# A nanobody against a lysine-rich face of thiamine-phosphate synthase

A surface rich in lysine poses a mixed chemical problem. Each lysine ends in a charge that prefers water, but its hydrocarbon stem can be packed against, and the backbone beneath it offers hydrogen bonds. Such a site, built largely from helices and adjoining loops, was the one at issue on thiamine-phosphate synthase from Staphylococcaceae. Every structure and outcome described here was computed, and none rests on a binding measurement.

Target sequence: MNKNILRLYLIAASSSFENPLKDLETAFKSGVTCFQLREKGDNIKSGQELLDFALEVKALCKKYAVTFIVNDNAELAESVEADGIHIGQDDVKPELLPEYFSDKIIGLSVGNLNELKKSSLDRVSYLGIGPVYSTLSKADAGEAIGTEGLKEVVQQTALPTAAIGGITEKNYKDCLESGADGICVISAITGSDNIEQTVTALLQ

Starting nanobody: QVQLQESGGGLVQPGGSLRLSCAASGSSVSTYIIGWYRQPPGKQREWVATIGINGNISYADSVKGRFAISRDNAKNTVYLQMNDLKPEDTAVYYCNAPLGGSESWGQGTQVTVSS

A model of the two together, with the target as the first chain:
């Protein structure tokens, strides 16, 4: 996997934006390099409505050469032909994913060296490392590890790495200086009053 | 802001090849998403291919396997290699950076595929 895919990695649900397809297109036009559909939280889509939305998101990702990842839901990822899947420590193990994923991107969340050490990495394409800073964007986020914790994990893997958790325009450079290949954001973009300006700033 | 200039169009027989160039000035082409678009006679402009800032590439289904987009940072140029050309590929071809200050489209370069 080309690690440059992780340069600016957006995570959102359909409910994360007032006008999700328009707002995602603005983010993609502005230079987001990877998008994860994480359909969790309040007011989420399901069934055919989720499938239809994910197909529209896939088409936008294709148009702007954005890598399209689906969180957790292997059936959805396969159904819309996503480029890959992202899984957490409590999800299905990478080696148990369906055959569709044998040549697909598989991302894994790790929060510290212990999780890295005990994880099966043979099929894993990249690591999402965090939360680096305190965050409310994911209800299941663990304790913040700081840039020192980020650096410790990065130094112990050859896999491409994306830093996640509480990352903003003010602190993203510290994550990159710690050795992460990219940054992953949720609320910095989904809560932005000017998506284009925010994405542009995060790419500086 | 980046300024883009298309070139390399022409008249070609079905099955032939052309390479289009998108020369950039004012900024490095590598800092922008660059897309190729085309406007067939009497139709709306449609997306053809994209190269992202990270080097990711994507194609419209109608051209996949026949067209190849590439970027040469030393020449500050994006290319569209068009192979196995068909009459339906006849169009004015444009390159565009959606956020490079290019809300207006350039003149484009005409590609005509005719026997």
């Amino acid at each position: 996997m080309n690690k440059n895919i992780l340069r600016l990695y957006l995570i959102a649900a359909s409910s994360s934006f007032e006008n999700p397809l328009k707002d995602l297109e603005t983010a993609f036009k502005s230079g987001v390099t990877c998008f994860q559909l994480r359909e969790k939280g309040d007011n989420i889509k399901s069934g055919q409505e989720l499938l239809d939305f994910a197909l529209e998101v896939k088409a936008l990702c294709k148009k702007y050469a954005v890598t399209f990842i689906v969180n957790d839901n292997a059936e959805l990822a396969e159904s819309v032909e996503a480029d890959g899947i992202h899984i957490g420590q409590d999800d299905v193990k990478p080696e148990l994913l369906p055959e569709y994923f044998s040549d697909k991107i598989i991302g894994l969340s790790v929060g510290n060296l212990n999780e890295l050490k005990k994880s099966s990495l043979d099929r894993v394409s990249y690591l999402g490392i965090g939360p680096v800073y305190s965050t409310l964007s994911k209800a299941d986020a663990g304790e913040a590890i700081g840039t020192e914790g980020l650096k410790e994990v990065v130094q112990q893997t050859a896999l491409p790495t994306a830093a996640i958790g509480g990352i903003t325009e003010k602190n993203y450079k510290d994550c990159l200086e710690s050795g992460a290949d990219g940054i992953c954001v949720i609320s910095a973009i989904t809560g932005s009053d000017n998506i284009e300006q925010t994405v542009t700033a995060l790419l500086q | 802001q980046v300024q883009l200039q298309e070139s390399g169009g022409g008249l070609v027989q079905p099955g032939g090849s052309l390479r289009l160039s998108c020369a950039a000035s004012g900024s490095s082409v590598s800092t922008y998403i660059i897309g190729w678009y085309r406007q067939p006679p009497g139709k709306q402009r449609e997306w053809v291919a994209t190269i992202g800032i990270n080097g990711n590439i994507s194609y419209a289904d109608s051209v996949k396997g026949r067209f190849a987009i590439s970027r040469d940072n030393a020449k500050n140029t994006v290319y569209l290699q068009m192979n196995d050309l068909k009459p339906e590929d006849t169009a004015v071809y444009y390159c565009n950076a959606p956020l490079g200050g290019s809300e207006s489209w350039g003149q484009g370069t005409q590609v005509t595929v005719s026997s």

Residues are numbered sequentially along each chain, not by an antibody scheme. In the starting complex, the nanobody's I33, P98 and L99 lay against target K29. Its W47, T50, N56 and S58 covered the target stretch from K62 to A65, its D61 formed a salt bridge with target K62, and its N54 reached target N4. Each candidate carried one replacement in the nanobody and was compared with the parent, the best design up to that point.

## CDR1 and CDR3 near target K29

With I33->F in CDR1, the nanobody was predicted to bind far more weakly. The isoleucine had rested against target K29, whereas the phenylalanine candidate could not be placed on the target with confidence. A broad, rigid ring may not have fitted where the branched chain did, although no new contacts were available to test that reading.

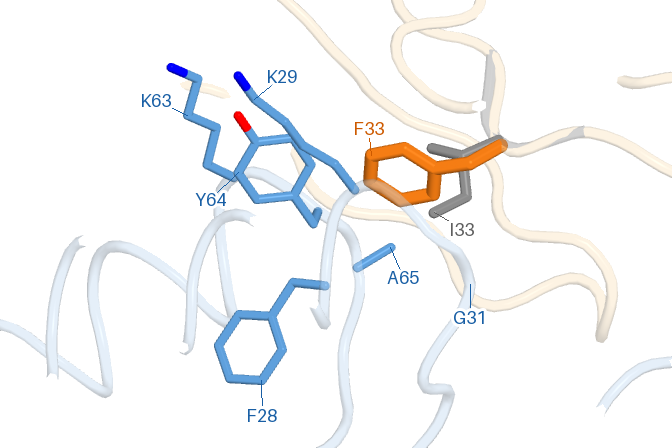
I33->F, laid onto the parent's pose beside target F28, K29, G31 and K63 to A65, with the old side chain gray, the new one orange and target residues blue. Each close-up shows one of several predicted models, with close polar atoms joined by dashes; the text counts only contacts that most of the models share.

The CDR3 replacement G101->S was predicted to stabilize the complex, and this candidate became the parent. Neither glycine nor serine touched the target consistently, and the nanobody's L99 lost its packing against target K29, so the contacts did not account for the gain. Serine allows fewer backbone conformations than glycine and may have steadied the loop.

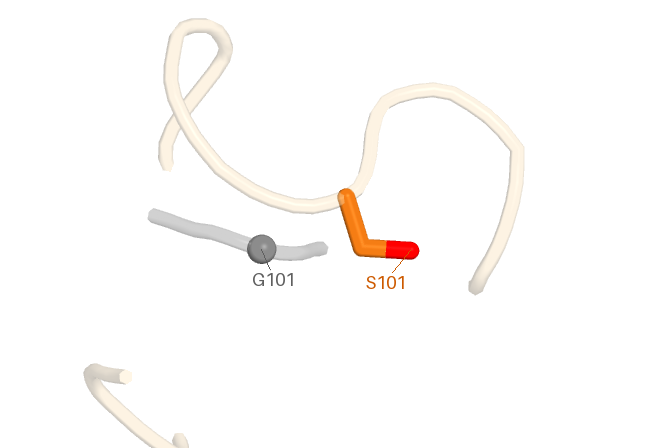
G101->S, with the old binder laid onto the new pose and no target residue close enough to draw.

## CDR2 along target A65 and G31

G52->S was predicted to destabilize the complex severely. The glycine had only grazed target A65, and the serine brushed both Y64 and A65 without hydrogen bonding to either. One possible explanation is that its hydroxyl was partly shielded from water and found no partner in return.

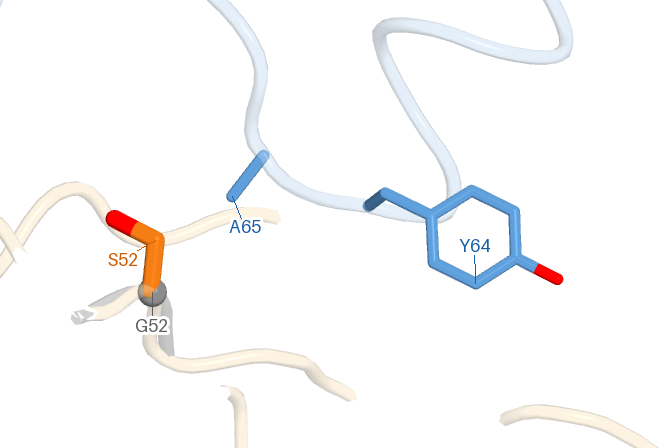
G52->S beside target Y64 and A65.

Next door, I53->Q gave a candidate predicted to bind more weakly. Isoleucine had made glancing contact with target R7, G31 and L203, and glutamine made equally light contact with S30, G31 and L203. The amide gained no hydrogen bond, so a nonpolar group may have suited the neighborhood of the target's leucine better, but contacts this faint were thin evidence.

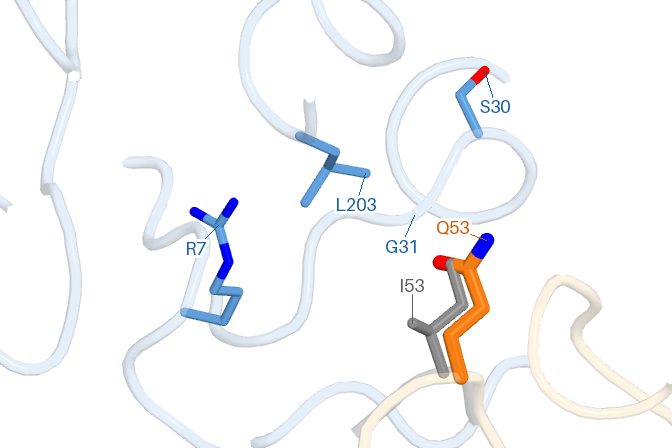
I53->Q with target R7, S30, G31 and L203.

Tighter binding was predicted for I57->T, which was carried forward. Both side chains merely skimmed target A65, and the nanobody's N56 stopped packing against that alanine. Threonine keeps the branched shape of isoleucine while presenting less hydrocarbon to water, but nothing in the contacts explained the advantage.

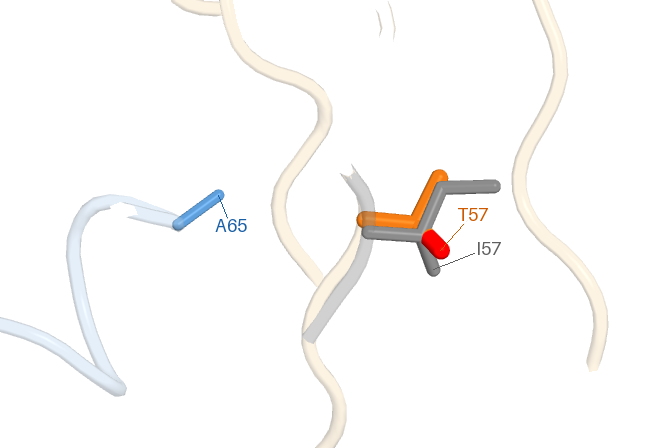
I57->T next to target A65.

## The surface around target Y64

P98->V, in CDR3, was predicted to stabilize the complex and joined the parent. Proline had packed against target K29 and Y64, while valine kept only K29. Elsewhere the nanobody's I33 now met target Y64, its T50 packed against K63, and its S58 against K62. In exchange, its L99 left target S30 and E196, and its N56 lost a hydrogen bond to the backbone of A65. Removing the proline ring may have let the nanobody settle more closely onto the stretch from K62 to Y64.

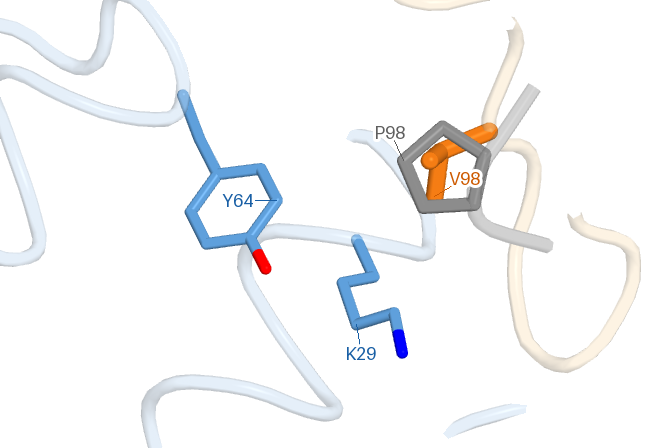
P98->V with target K29 and Y64.

The candidate bearing T50->M in CDR2 was predicted to bind much more weakly. Threonine had packed against target K63, Y64 and A65 and hydrogen bonded to the K63 backbone. Methionine kept the packing but lost the bond, and the nanobody's N54 also lost its bond to the backbone of target N4. The longer side chain, lacking a hydroxyl, probably removed a polar anchor and shifted the loop as well.

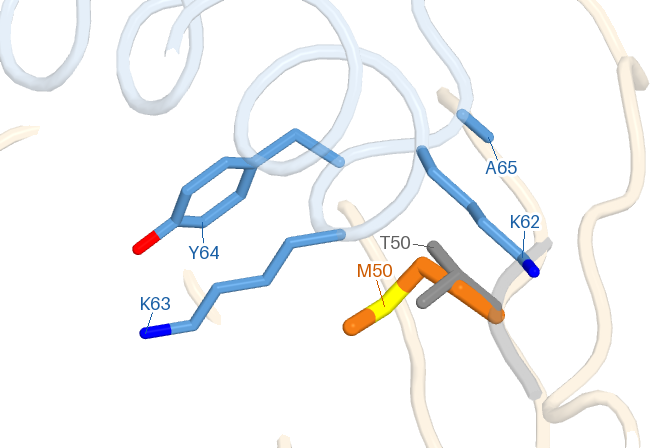
T50->M against target K62, K63, Y64 and A65.

## Backbone groups near target N4 and F28

N54->L in CDR2 left predicted binding essentially unchanged, and the parent was retained. Leucine packed against target N4 and T33 as asparagine had, but made no hydrogen bond to the N4 backbone. Meanwhile the nanobody's N56 regained its bond to the backbone of target A65. Either one bond offset the other, or filling the space mattered more here than polarity did.

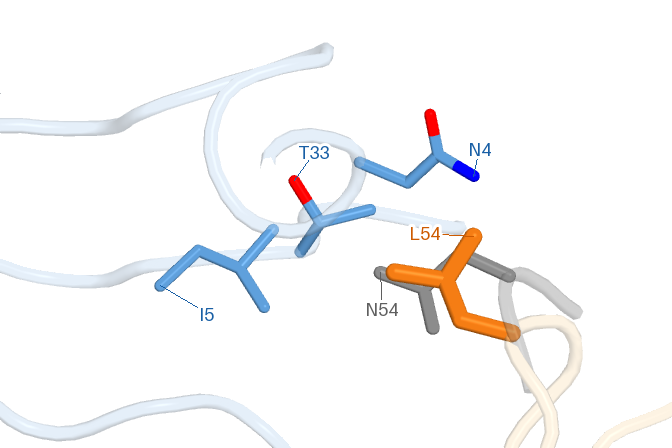
N54->L among target N4, I5 and T33.

For I33->Y, the prediction was a strongly destabilized complex. Tyrosine preserved the isoleucine's packing against target K29 and Y64, added G31, and hydrogen bonded to the backbone of F28 and V32. These richer contacts did not explain the loss. Taken with the phenylalanine result, the outcome suggested that an aromatic ring here imposed a cost in fit that hydrogen bonds could not repay.

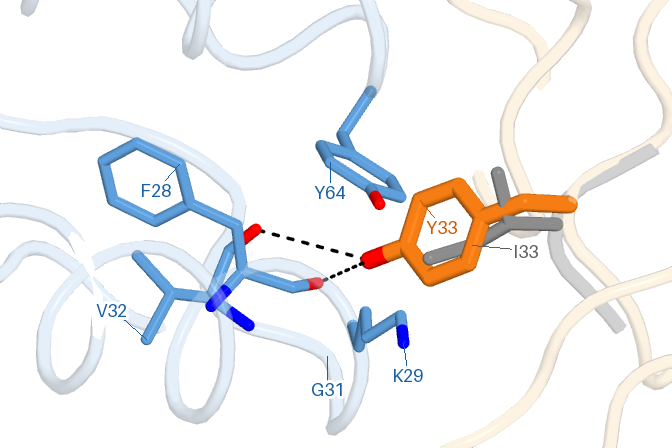
I33->Y with target F28, K29, G31, V32 and Y64.

## The margins of CDR2 and CDR1

The reversal T57->I was predicted to bind about as tightly as the parent, which kept its threonine. Either residue just touched target A65, and with isoleucine the nanobody's N56 again bonded to that alanine's backbone. The earlier advantage of threonine thus did not show once V98 was present, which pointed to a weak or context-dependent preference.

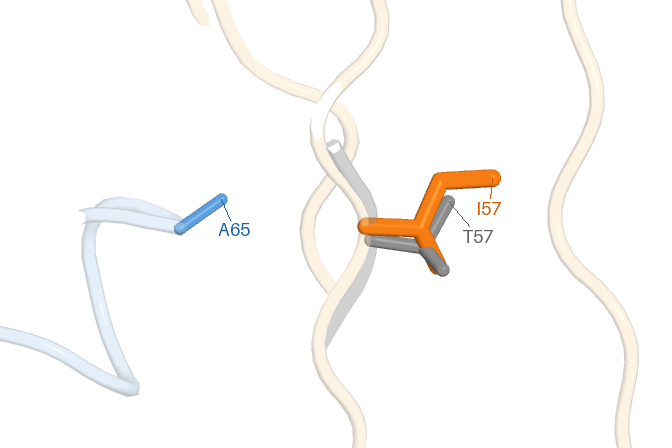
T57->I next to target A65.

G52->A yielded a candidate predicted to bind more tightly, and it became the new parent. Where glycine had grazed only target A65, alanine lightly touched Y64 too, and the nanobody's N56 recovered its bond to the A65 backbone. That bond had also appeared in candidates that brought no gain, so it was unlikely to be the whole cause. A methyl group may have filled a small gap or stiffened the loop. Serine had reached the same target residues and fared far worse, albeit in an earlier parent, which implicated its hydroxyl.

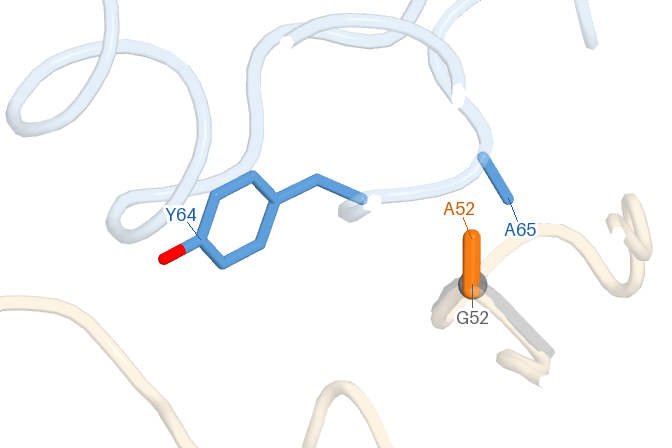
G52->A beside target Y64 and A65.

In CDR1, T31->S was predicted neither to stabilize nor to destabilize the complex appreciably, and it was not kept. Neither residue held a lasting contact with the target, so deleting a methyl group presumably mattered little.

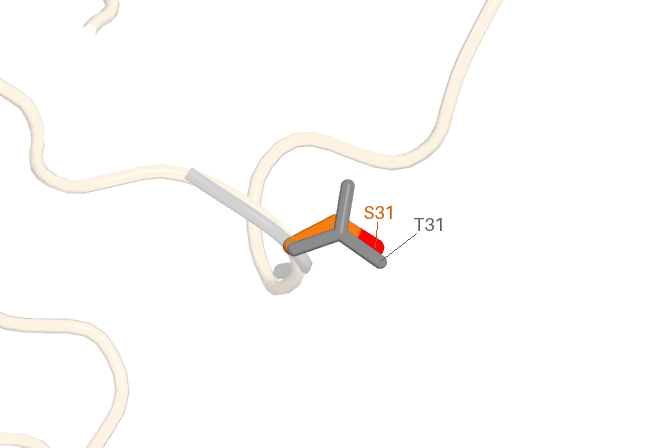
T31->S, with no target residue near enough to be drawn.

## The target lysines K62, K63 and K29

With S58->N in CDR2, predicted binding stayed about level, and the parent stood. Serine had hydrogen bonded to the backbone of target K62 while packing against K62 and A65. Asparagine retained only the packing, a sign that this bond contributed little on balance.

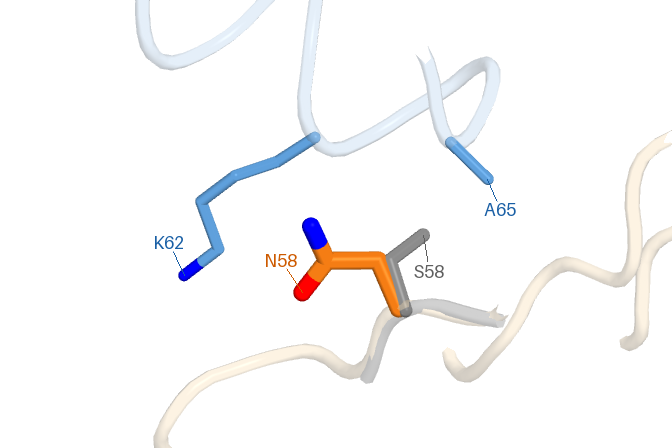
S58->N with target K62 and A65.

T50->D was predicted to destabilize the complex greatly. In place of threonine's packing and its bond to the target K63 backbone, there was no reliable binding arrangement at all. An acid might seem a natural match for a lysine-rich site, but this position lay against backbone and the nonpolar surface of target Y64 and A65. A carboxylate is costly to remove from water and, like methionine, cannot donate a hydrogen bond to a backbone carbonyl, which plausibly contributed to both losses.

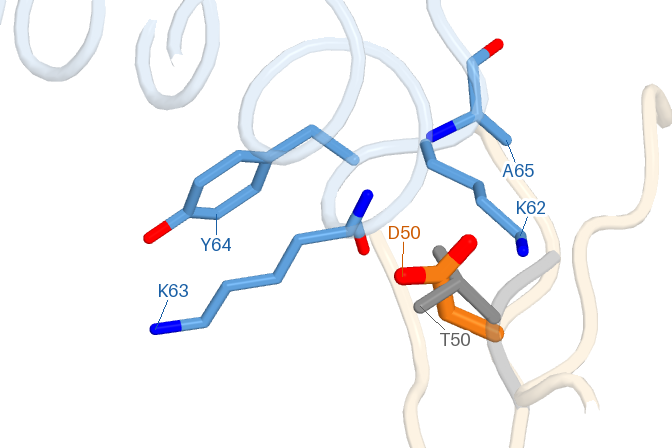
T50->D, laid onto the parent's pose against target K62, K63, Y64 and A65.

S58->A made no clear difference to predicted binding and was set aside. Alanine packed against target K62 and A65 without serine's backbone hydrogen bond. As with asparagine, that bond seemed dispensable so long as the packing remained.

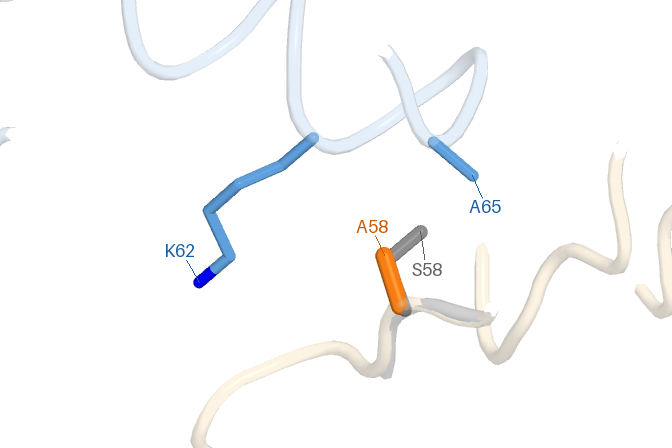
S58->A with target K62 and A65.

Restoring proline by V98->P gave a nanobody predicted to bind far more weakly. Proline added target Y64 to the K29 contact that valine had made, and the nanobody's L99 returned to target E196. However, its I33 lost target Y64, and its Y37 and T50 both lost their packing against K63. This largely mirrored the earlier exchange and supported the inference that valine helped by letting other residues seat well.

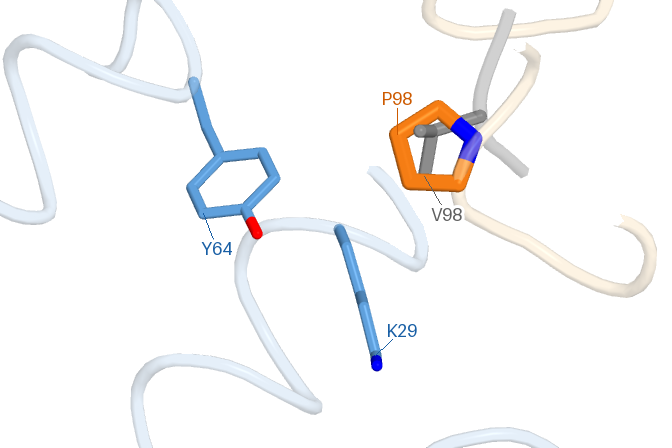
V98->P with target K29 and Y64.

## The assembled interface

The best design combined G52->A + I57->T + P98->V + G101->S. It was predicted to bind far more tightly than the starting nanobody, with a confidently modelled interface.

Final nanobody: QVQLQESGGGLVQPGGSLRLSCAASGSSVSTYIIGWYRQPPGKQREWVATIAINGNTSYADSVKGRFAISRDNAKNTVYLQMNDLKPEDTAVYYCNAVLGSSESWGQGTQVTVSS

In this complex the nanobody's G100 made a backbone-to-backbone hydrogen bond with target K29. Its S101, which had no steady contact when introduced, hydrogen bonded to target E196.

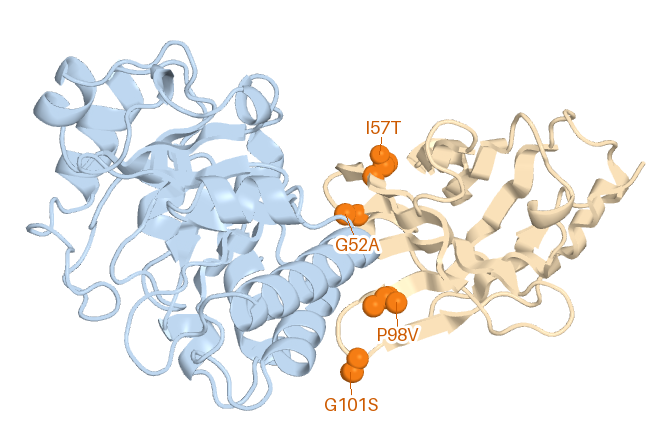
The final complex, with the target pale blue, the binder pale orange and side chains that differ from the start as orange spheres.

## What the site asks of a binder

The predictions favored compact side chains fitted against target K29 and the stretch from K62 to A65. On the nanobody, that meant a small hydrogen-bond donor, threonine, at position 50 to meet the target K63 backbone, and branched aliphatic residues at 33 and 98 against target K29. Alanine was preferred at 52, isoleucine over glutamine at 53, and serine over glycine at 101. The framework residues Y37 and W47 packed against the target's lysines and D61 paired with target K62, but none was varied, so their weight remained untested.

Nanobody positions 31, 54 and 58 tolerated the replacements tried, even where a hydrogen bond was lost, and any preference for threonine at 57 depended on the parent. The predictions argued against aromatic rings at 33, methionine or aspartate at 50, serine at 52 and proline at 98.